Client: What surface of the target does this binder cover? The target is the bacterial protein GlcG, and the binder is a 64-residue minibinder.

Target sequence: MKSIALKTALSIAEAGLSHAEKSGFKPMAVVVVDDGGRLVAFMRGDGASPGRFELALAKANGCVMLGVGGRALAALNASNPGVVTAAGNAFGGKLFPAPGGVLLRDGQGAIIGAVGVSGDTPDNDEAAAIAGIRAAGIDFQP

Starting binder: MSLVEELERAYSSDPRLFRRLHRRLLSPEGSRYSPAELEAAFRLFDEFRRNPPAGFARDVVAPR

Predicted complex (target, then binder):
């Protein structure tokens, strides 16, 4: 089992920001964490507001710790908010249940990390994340 | 059996049970537990993931 390598994490973040720029999305922050939610890479697009790092990190960490993508986590929060609140408390506030958190998986399905993006609408955050991950050729789960 | 007792048993002996309990907490059945029980369970999952028992791989106890 391997965690995401730094070079791959940097390429994901750079490609995600490039997609956001080409697509006319608002300035974003991109975070990549490893399989334990530890920060591996962070890139902030020029003009991204100060809170975007914390939000992107919370999206990524929540995905790794619960083993679901941010879109599935948003659905869980809608149907069972008590569970999501309890998880957020347990993780020291590093959980944000919205699209824009995307799991990274190896070819055998093991979680190797996650990407968190914040800056535009949640759907656009997710699109930037997926674009970065696809450019790196990594399996993913939104 | 209480949720904490189930998790403590799974922590020591049965990684497949541990993963099933995690899935149960994320399912509609999770709503039957108190906020305190849920928070304690998620703190234990976090700790177990950081410090898995000898012989258990980290991905065995991580959610799938």
């Amino acid at each position: 089992m391997k965690s995401i390598a730094l070079k791959t994490a940097l390429s994901i973040a750079e490609a995600g920001l490039s997609h956001a720029e080409k697509s006319g999305f608002k300035p974003m922050a991109v975070v990549v964490v490893d399989d334990g939610g530890r920060l591996v890479a962070f890139m902030r697009g020029d003009g991204a507001s100060p809170g975007r790092f914390e939000l992107a990190l919370a999206k990524a960490n929540g995905c790794v710790m619960l083993g679901v993508g941010g879109r599935a986590l948003a659905a869980l929060n809608a149907s069972n908010p008590g569970v999501v609140t309890a998880a957020g408390n347990a993780f020291g506030g590093k959980l944000f249940p919205a699209p824009g958190g995307v799991l990274l998986r190896d070819g055998q399905g093991a979680i190797i990390g996650a990407v968190g993006v914040s800056g535009d609408t949640p759907d656009n955050d997710e699109a930037a994340a997926i674009a970065g991950i696809r450019a790196a050729g990594i399996d993913f789960q939104p | 059996m209480s949720l904490v007792e189930e998790l403590e048993r799974a922590y020591s002996s049965d990684p497949r049970l541990f993963r099933r309990l995690h899935r149960r907490l994320l399912s509609p059945e999770g709503s039957r537990y108190s906020p305190a029980e849920l928070e304690a369970a998620f703190r234990l999952f976090d700790e177990f993931r950081r410090n898995p028992p000898a012989g258990f791989a980290r991905d065995v106890v991580a959610p799938r």

Consultant: It covers a largely nonpolar, helical surface that includes the target's Leu66, Leu76, Val83, Ala86, Ala87 and Ala90, with loops at its edges. The binder's fourth helix presents Leu38, Glu39, Phe42, Arg43 and Arg49, while its second helix adds His22 and Leu26. All structures and binding outcomes here are computed predictions, not measurements. Each round is compared with the parent, meaning the best design so far.

Client: What happens when the first round changes the binder's glycine 30 to isoleucine?

Consultant: Predicted affinity falls. Gly30, in the third helix, only grazes the target's Asn80 and Val83, and with isoleucine the binder cannot be placed reliably. A branched side chain may crowd this spot or restrict the backbone. The starting design remains the parent.

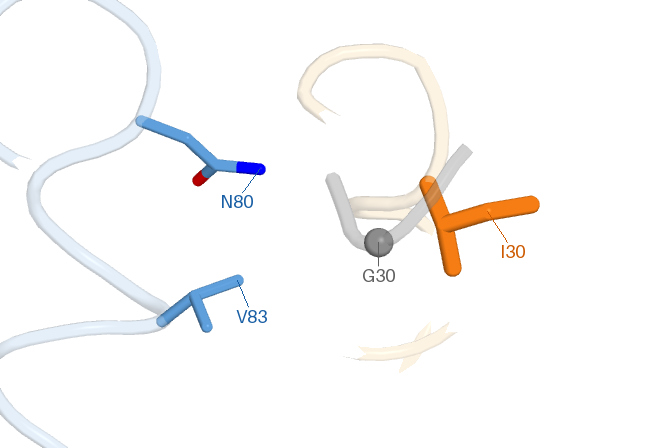
Glycine 30 to isoleucine near the target's Asn80 and Val83, with the old residue gray, the new one orange and target residues blue. Only one of the repeated predictions is pictured each time, with dashes for its possible hydrogen bonds; the text follows the consensus of the predictions, so the two can differ.

Client: And arginine 43 to leucine?

Consultant: That is predicted to weaken binding, so it is dropped. Arg43 rests against the target's Ala90 from the fourth helix, whereas the leucine variant has no dependable bound arrangement. Leucine looks a natural partner for alanine, but arginine's reach or charged tip may matter here.

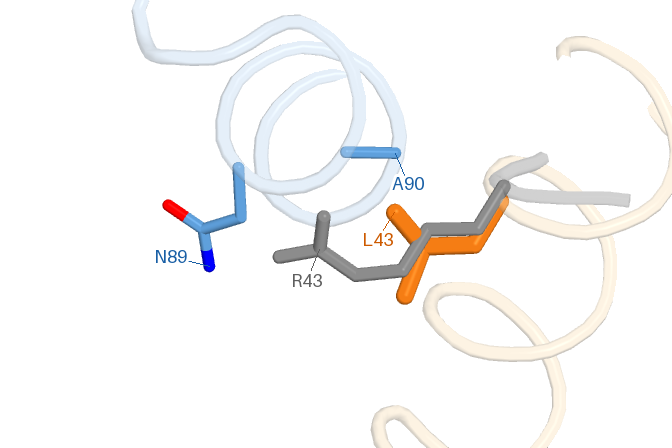
Arginine 43 to leucine, with the target's Asn89 and Ala90.

Client: What about leucine 26 to lysine, in the second helix?

Consultant: Predicted affinity falls sharply, and the parent stays. Leu26 lies against the target's Leu76, but with lysine the binder's placement becomes uncertain. The likely cost is putting a charge on a nonpolar patch, where it would lose water without gaining a partner.

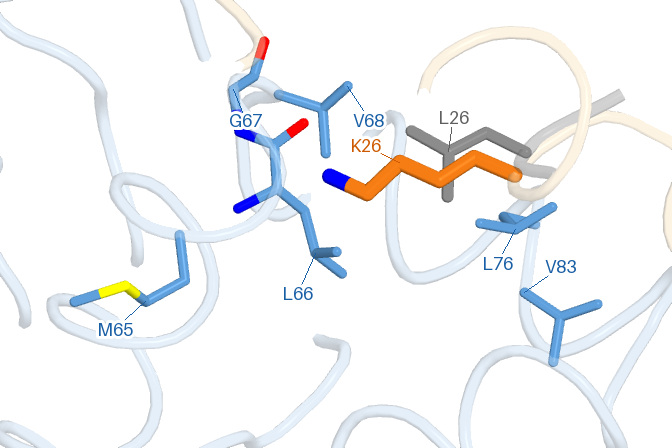
Leucine 26 to lysine, laid onto the parent's pose, with the target's Met65, Leu66, Gly67, Val68, Leu76 and Val83.

Client: How does leucine 25 to phenylalanine fare next door?

Consultant: Binding is predicted to weaken, so Leu25 stays. It makes only glancing contact with the target's Val83, and the variant yields no trustworthy complex. The ring might disturb the binder's own packing, though the contacts do not settle this.

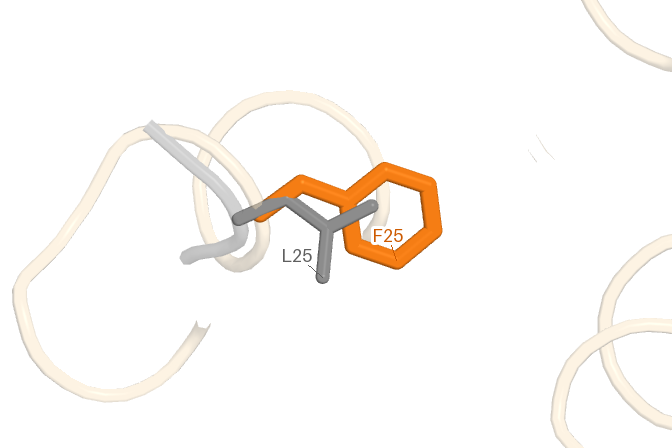
Leucine 25 to phenylalanine, with no target residue close enough to draw.

Client: What comes of glutamate 39 to leucine?

Consultant: Predicted affinity falls, and the change is discarded. Glu39, on the fourth helix, sits against the target's Asn89 and Ala90, while leucine leaves the docking unresolved. A polar side chain may be better suited to lying beside the asparagine.

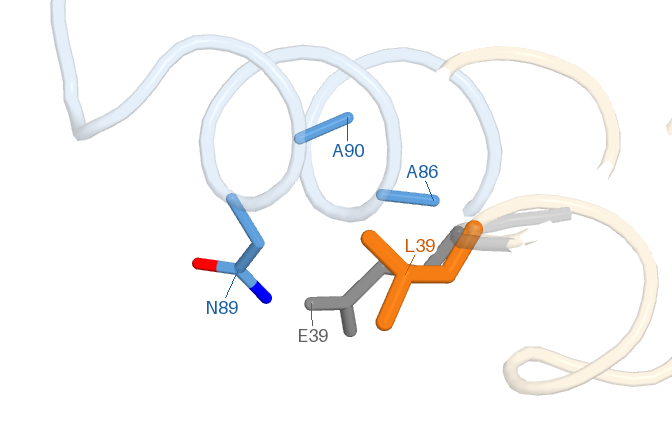
Glutamate 39 to leucine, beside the target's Ala86, Asn89 and Ala90.

Client: And arginine 49 to lysine, farther along that helix?

Consultant: Predicted affinity is about the same. Arg49 hydrogen-bonds to the target's backbone at Asp35 and Val64, while lysine leans against the target's Val64 and Met65. The binder's Arg58 also stops sitting near the like charge of the target's Arg38. These gains and losses may cancel, and the parent keeps arginine.

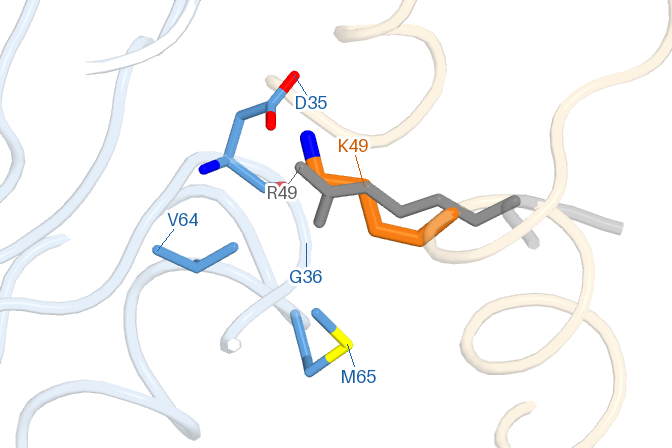
Arginine 49 to lysine, with the target's Asp35, Gly36, Val64 and Met65.

Client: What does arginine 43 to valine do?

Consultant: It is predicted to weaken binding and is set aside. Where arginine meets the target's Ala90, valine gives no reliable placement to inspect. Valine is short and branches close to the backbone, so it may both lose reach and make the helix less stable.

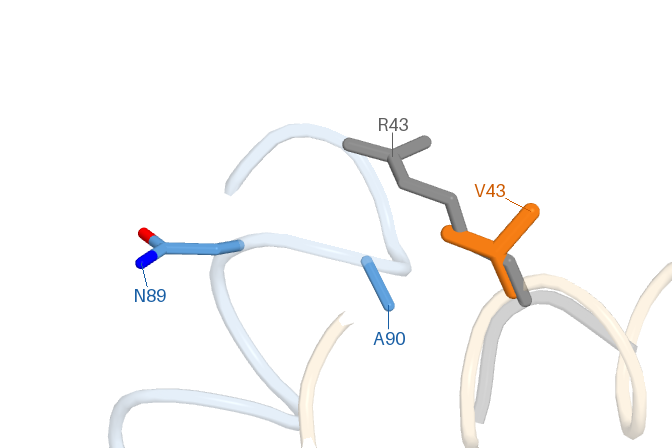
Arginine 43 to valine, near the target's Asn89 and Ala90.

Client: How about leucine 38 to aspartate?

Consultant: Predicted affinity falls, leaving the parent as it is. Leu38, on the fourth helix, covers the target's Val83 and Ala86, and the aspartate variant has no convincing bound position. A short, charged side chain is probably a poor cover for these nonpolar residues.

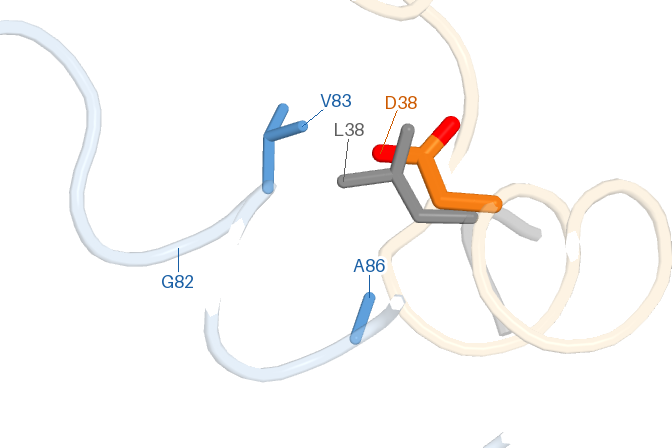
Leucine 38 to aspartate, with the target's Gly82, Val83 and Ala86.

Client: And leucine 38 to histidine?

Consultant: This too is predicted to weaken binding, and it is not kept. Leucine's fit against the target's Val83 and Ala86 again gives way to an uncertain complex. Histidine is usually neutral, which suggests that polarity can be a problem here even without a full charge.

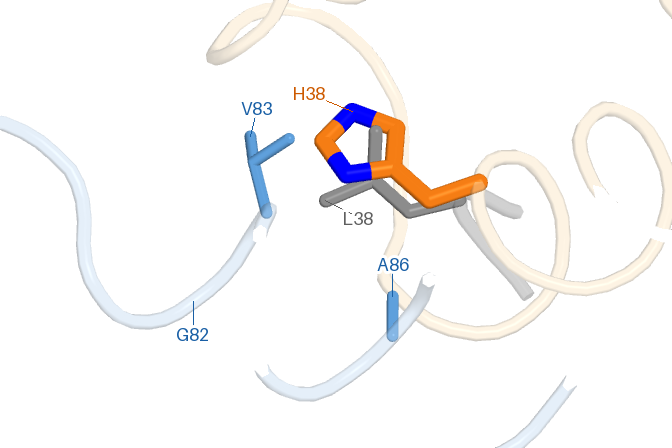
Leucine 38 to histidine, with the target's Gly82, Val83 and Ala86.

Client: What happens with aspartate 46 to alanine?

Consultant: Predicted affinity rises greatly, and this variant becomes the parent. Asp46, on the fourth helix, only brushes the target's Met65, whereas alanine nestles against the target's Phe91. Removing a charge from these nonpolar surroundings probably lowers the cost of burial, and alanine also favors a helix.

Elsewhere, the binder's His22 gains a hydrogen bond to the backbone of the target's Leu66, and the binder's Arg49 trades its hydrogen bond to the target's Asp35 for simple contact. The binder's Arg58 and Pro63 lose their closeness to the target's Arg38 and Gly67, respectively.

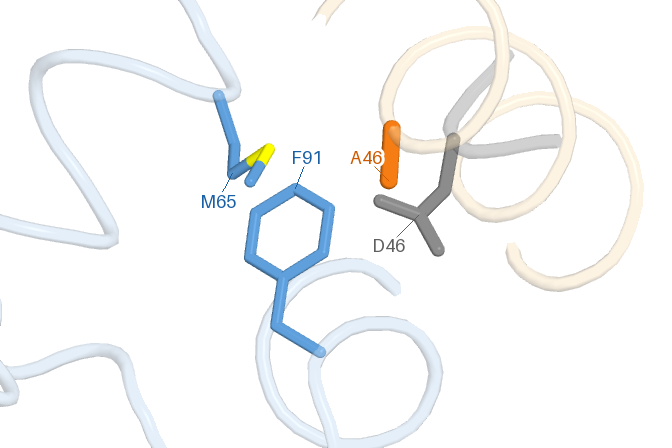
Aspartate 46 to alanine, with the target's Met65 and Phe91.

Client: On that parent, what does arginine 50 to tyrosine do?

Consultant: It is predicted to weaken binding severely, so Arg50 stays. From the fourth helix, arginine lies along the target's Met65. Tyrosine instead contacts the target's Arg38 and makes a backbone hydrogen bond with it. Leaving the methionine, or accommodating a rigid ring, may cost more than those contacts return.

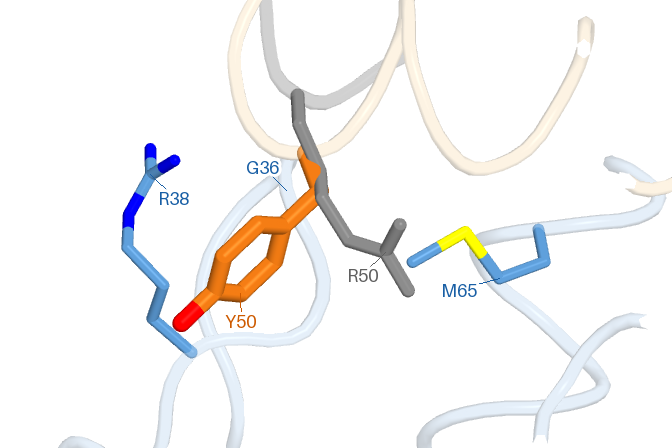
Arginine 50 to tyrosine, with the target's Gly36, Arg38 and Met65.

Client: What about leucine 26 to valine?

Consultant: Predicted affinity holds about level, and the parent keeps leucine. The side chain exchanges the target's Leu76 for its Leu66 and Val68, while the binder's Pro28 gains a backbone hydrogen bond to the target's Asn80. A smaller nonpolar residue apparently finds comparable partners on this patch.

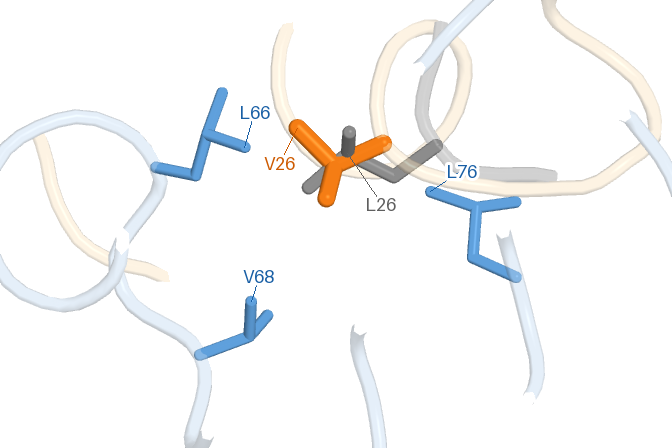
Leucine 26 to valine, among the target's Leu66, Val68 and Leu76.

Client: And valine 4 to alanine, in the first helix?

Consultant: There is no clear shift in predicted affinity, so the change is not carried forward. Neither residue has a lasting contact with the target. The binder's Arg50 comes near the like charge of the target's Lys94, without an evident net penalty.

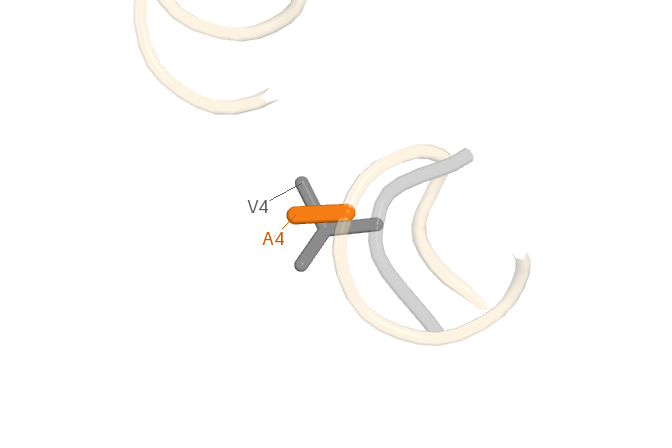
Valine 4 to alanine, with no target residue near enough to show.

Client: How does leucine 26 to phenylalanine turn out?

Consultant: Predicted affinity falls, and leucine is retained. The ring keeps the contact with the target's Leu76 and adds its Leu66 and Val83, while the binder's Ala62 reaches the target's Ile111. Those added contacts do not explain the loss, though the ring may be too bulky to sit comfortably.

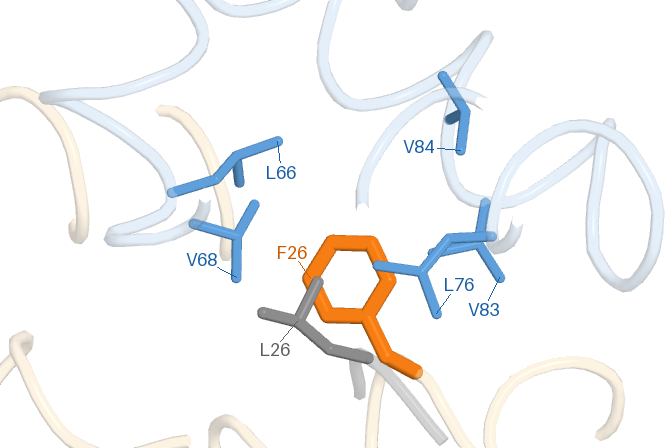
Leucine 26 to phenylalanine, with the target's Leu66, Val68, Leu76, Val83 and Val84.

Client: What of arginine 43 to methionine?

Consultant: Binding is predicted to weaken, so the parent stands. Methionine touches the target's Ala90 just as arginine does, leaving no explanation in the contacts. Since leucine and valine also lose ground, I infer that this position benefits from a charged or polar end.

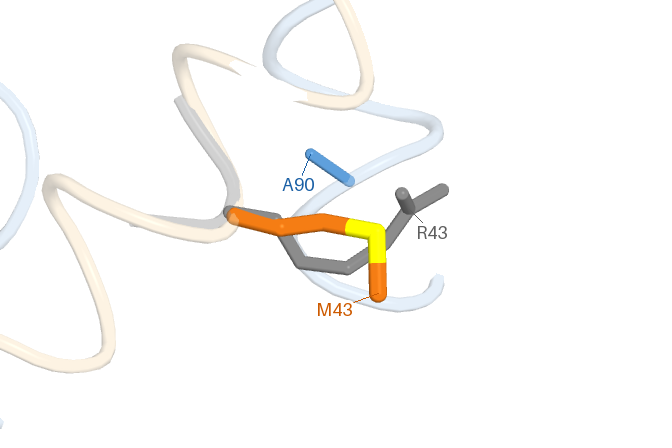
Arginine 43 to methionine, beside the target's Ala90.

Client: And arginine 50 to glutamate?

Consultant: Predicted affinity falls, and arginine stays. Glutamate preserves the contact with the target's Met65 and adds a backbone hydrogen bond to the target's Arg38, so the cause is unclear. Tyrosine also gains such a bond, and in both variants it might reflect a less favorable seating of the helix.

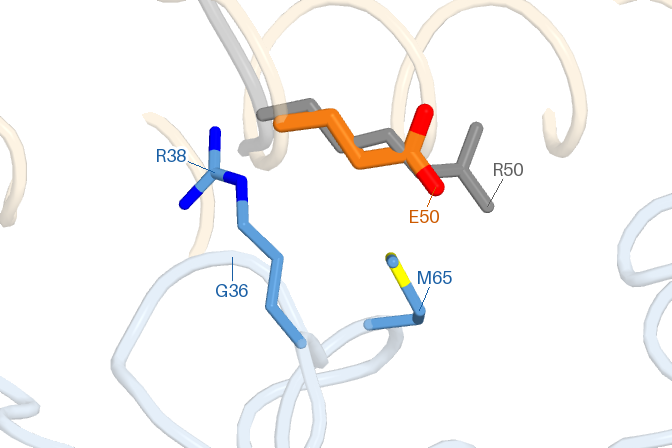
Arginine 50 to glutamate, with the target's Gly36, Arg38 and Met65.

Client: What does the round with leucine 38 to tyrosine show?

Consultant: Predicted affinity is essentially unchanged, and leucine remains. Tyrosine keeps the target's Val83 but loses its Ala86. The binder's Pro28 gains a backbone hydrogen bond to the target's Ser79, and the binder's Ala46 and Arg58 meet the target's Met65 and Met1, respectively. The binder's Arg49 parts from the target's Asp35. Tyrosine's broad ring may supply nonpolar cover that aspartate and histidine cannot.

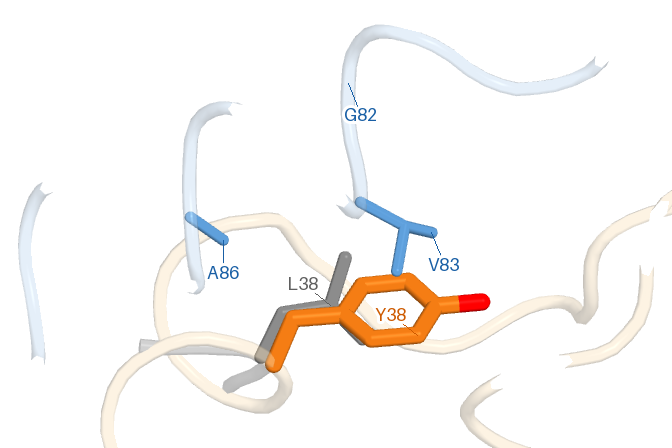
Leucine 38 to tyrosine, with the target's Gly82, Val83 and Ala86.

Client: How about alanine 62 to aspartate, in the binder's tail?

Consultant: That is predicted to strengthen binding, making this the new parent. Ala62 touches the target's Gly67, whereas aspartate forms a salt bridge with the target's Arg105 and rests against its Ile111. The binder's Pro63 returns to the target's Gly67, and the binder's Arg49 goes from simple contact back to a hydrogen bond with the backbone of the target's Asp35. Pairing opposite charges plausibly anchors the tail.

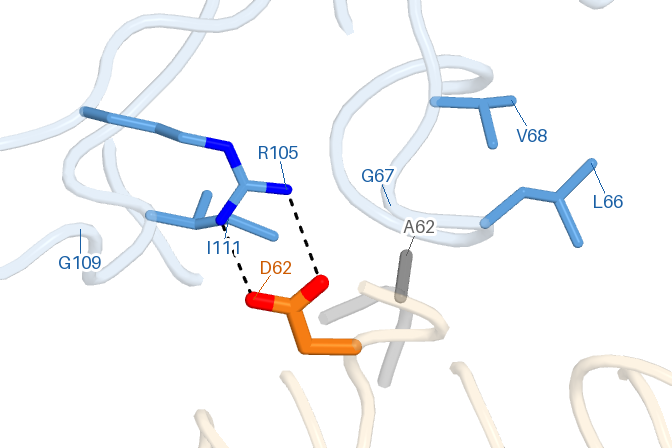
Alanine 62 to aspartate, with the target's Leu66, Gly67, Val68, Arg105, Gly109 and Ile111.

Client: And arginine 16 to proline?

Consultant: Predicted affinity hardly moves, and the change is not adopted. Neither residue steadily contacts the target from this spot in the second helix. Proline often disrupts helices, but it seems tolerated here.

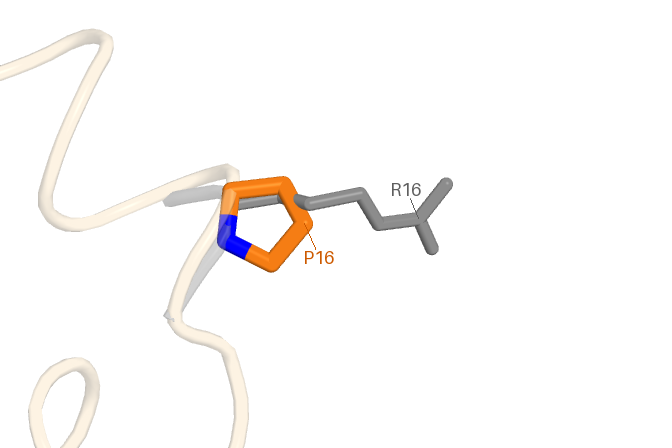
Arginine 16 to proline, with no target residue close enough to appear.

Client: Which design is best overall?

Consultant: It is the one carrying aspartate 46 to alanine and alanine 62 to aspartate. Its predicted affinity is far above that of the starting design, and its interface is modelled with confidence.

Final binder: MSLVEELERAYSSDPRLFRRLHRRLLSPEGSRYSPAELEAAFRLFAEFRRNPPAGFARDVVDPR

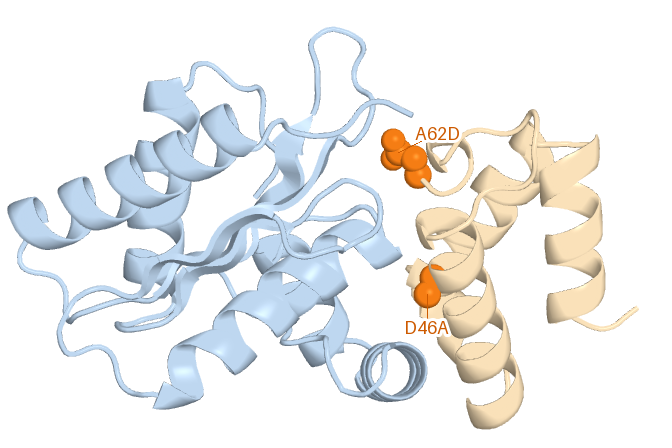
The whole final complex, with the target pale blue, the binder pale orange and the changed side chains, Ala46 and Asp62, as orange spheres.

Client: So what does this target want from a binder?

Consultant: The predictions favor a helix with a nonpolar face. The binder's Phe42, never varied here, sits against the target's Leu66, Val83, Ala86, Ala87 and Phe91. Around it, binder position 46 does far better with alanine than aspartate beside the target's Phe91, and position 38 accepts leucine or tyrosine over the target's Val83. On the second helix, position 26 suits a modest aliphatic residue, leucine or valine.

Around that core, they favor polar residues. The binder's Glu39 and Arg43 lie by the target's Ala90, and the binder's Arg50 by the target's Met65. The binder's His22 and Arg49 hydrogen-bond to the target's backbone, though lysine serves about as well at 49. In the tail, Asp62 pairs with the target's Arg105.

They disfavor lysine or phenylalanine at binder position 26, aspartate or histidine at 38, added bulk at 25 or 30, nonpolar replacements at 39 or 43, and tyrosine or glutamate at 50. Above all, they favor keeping charge off the nonpolar patch and placing it where the target offers an opposite charge.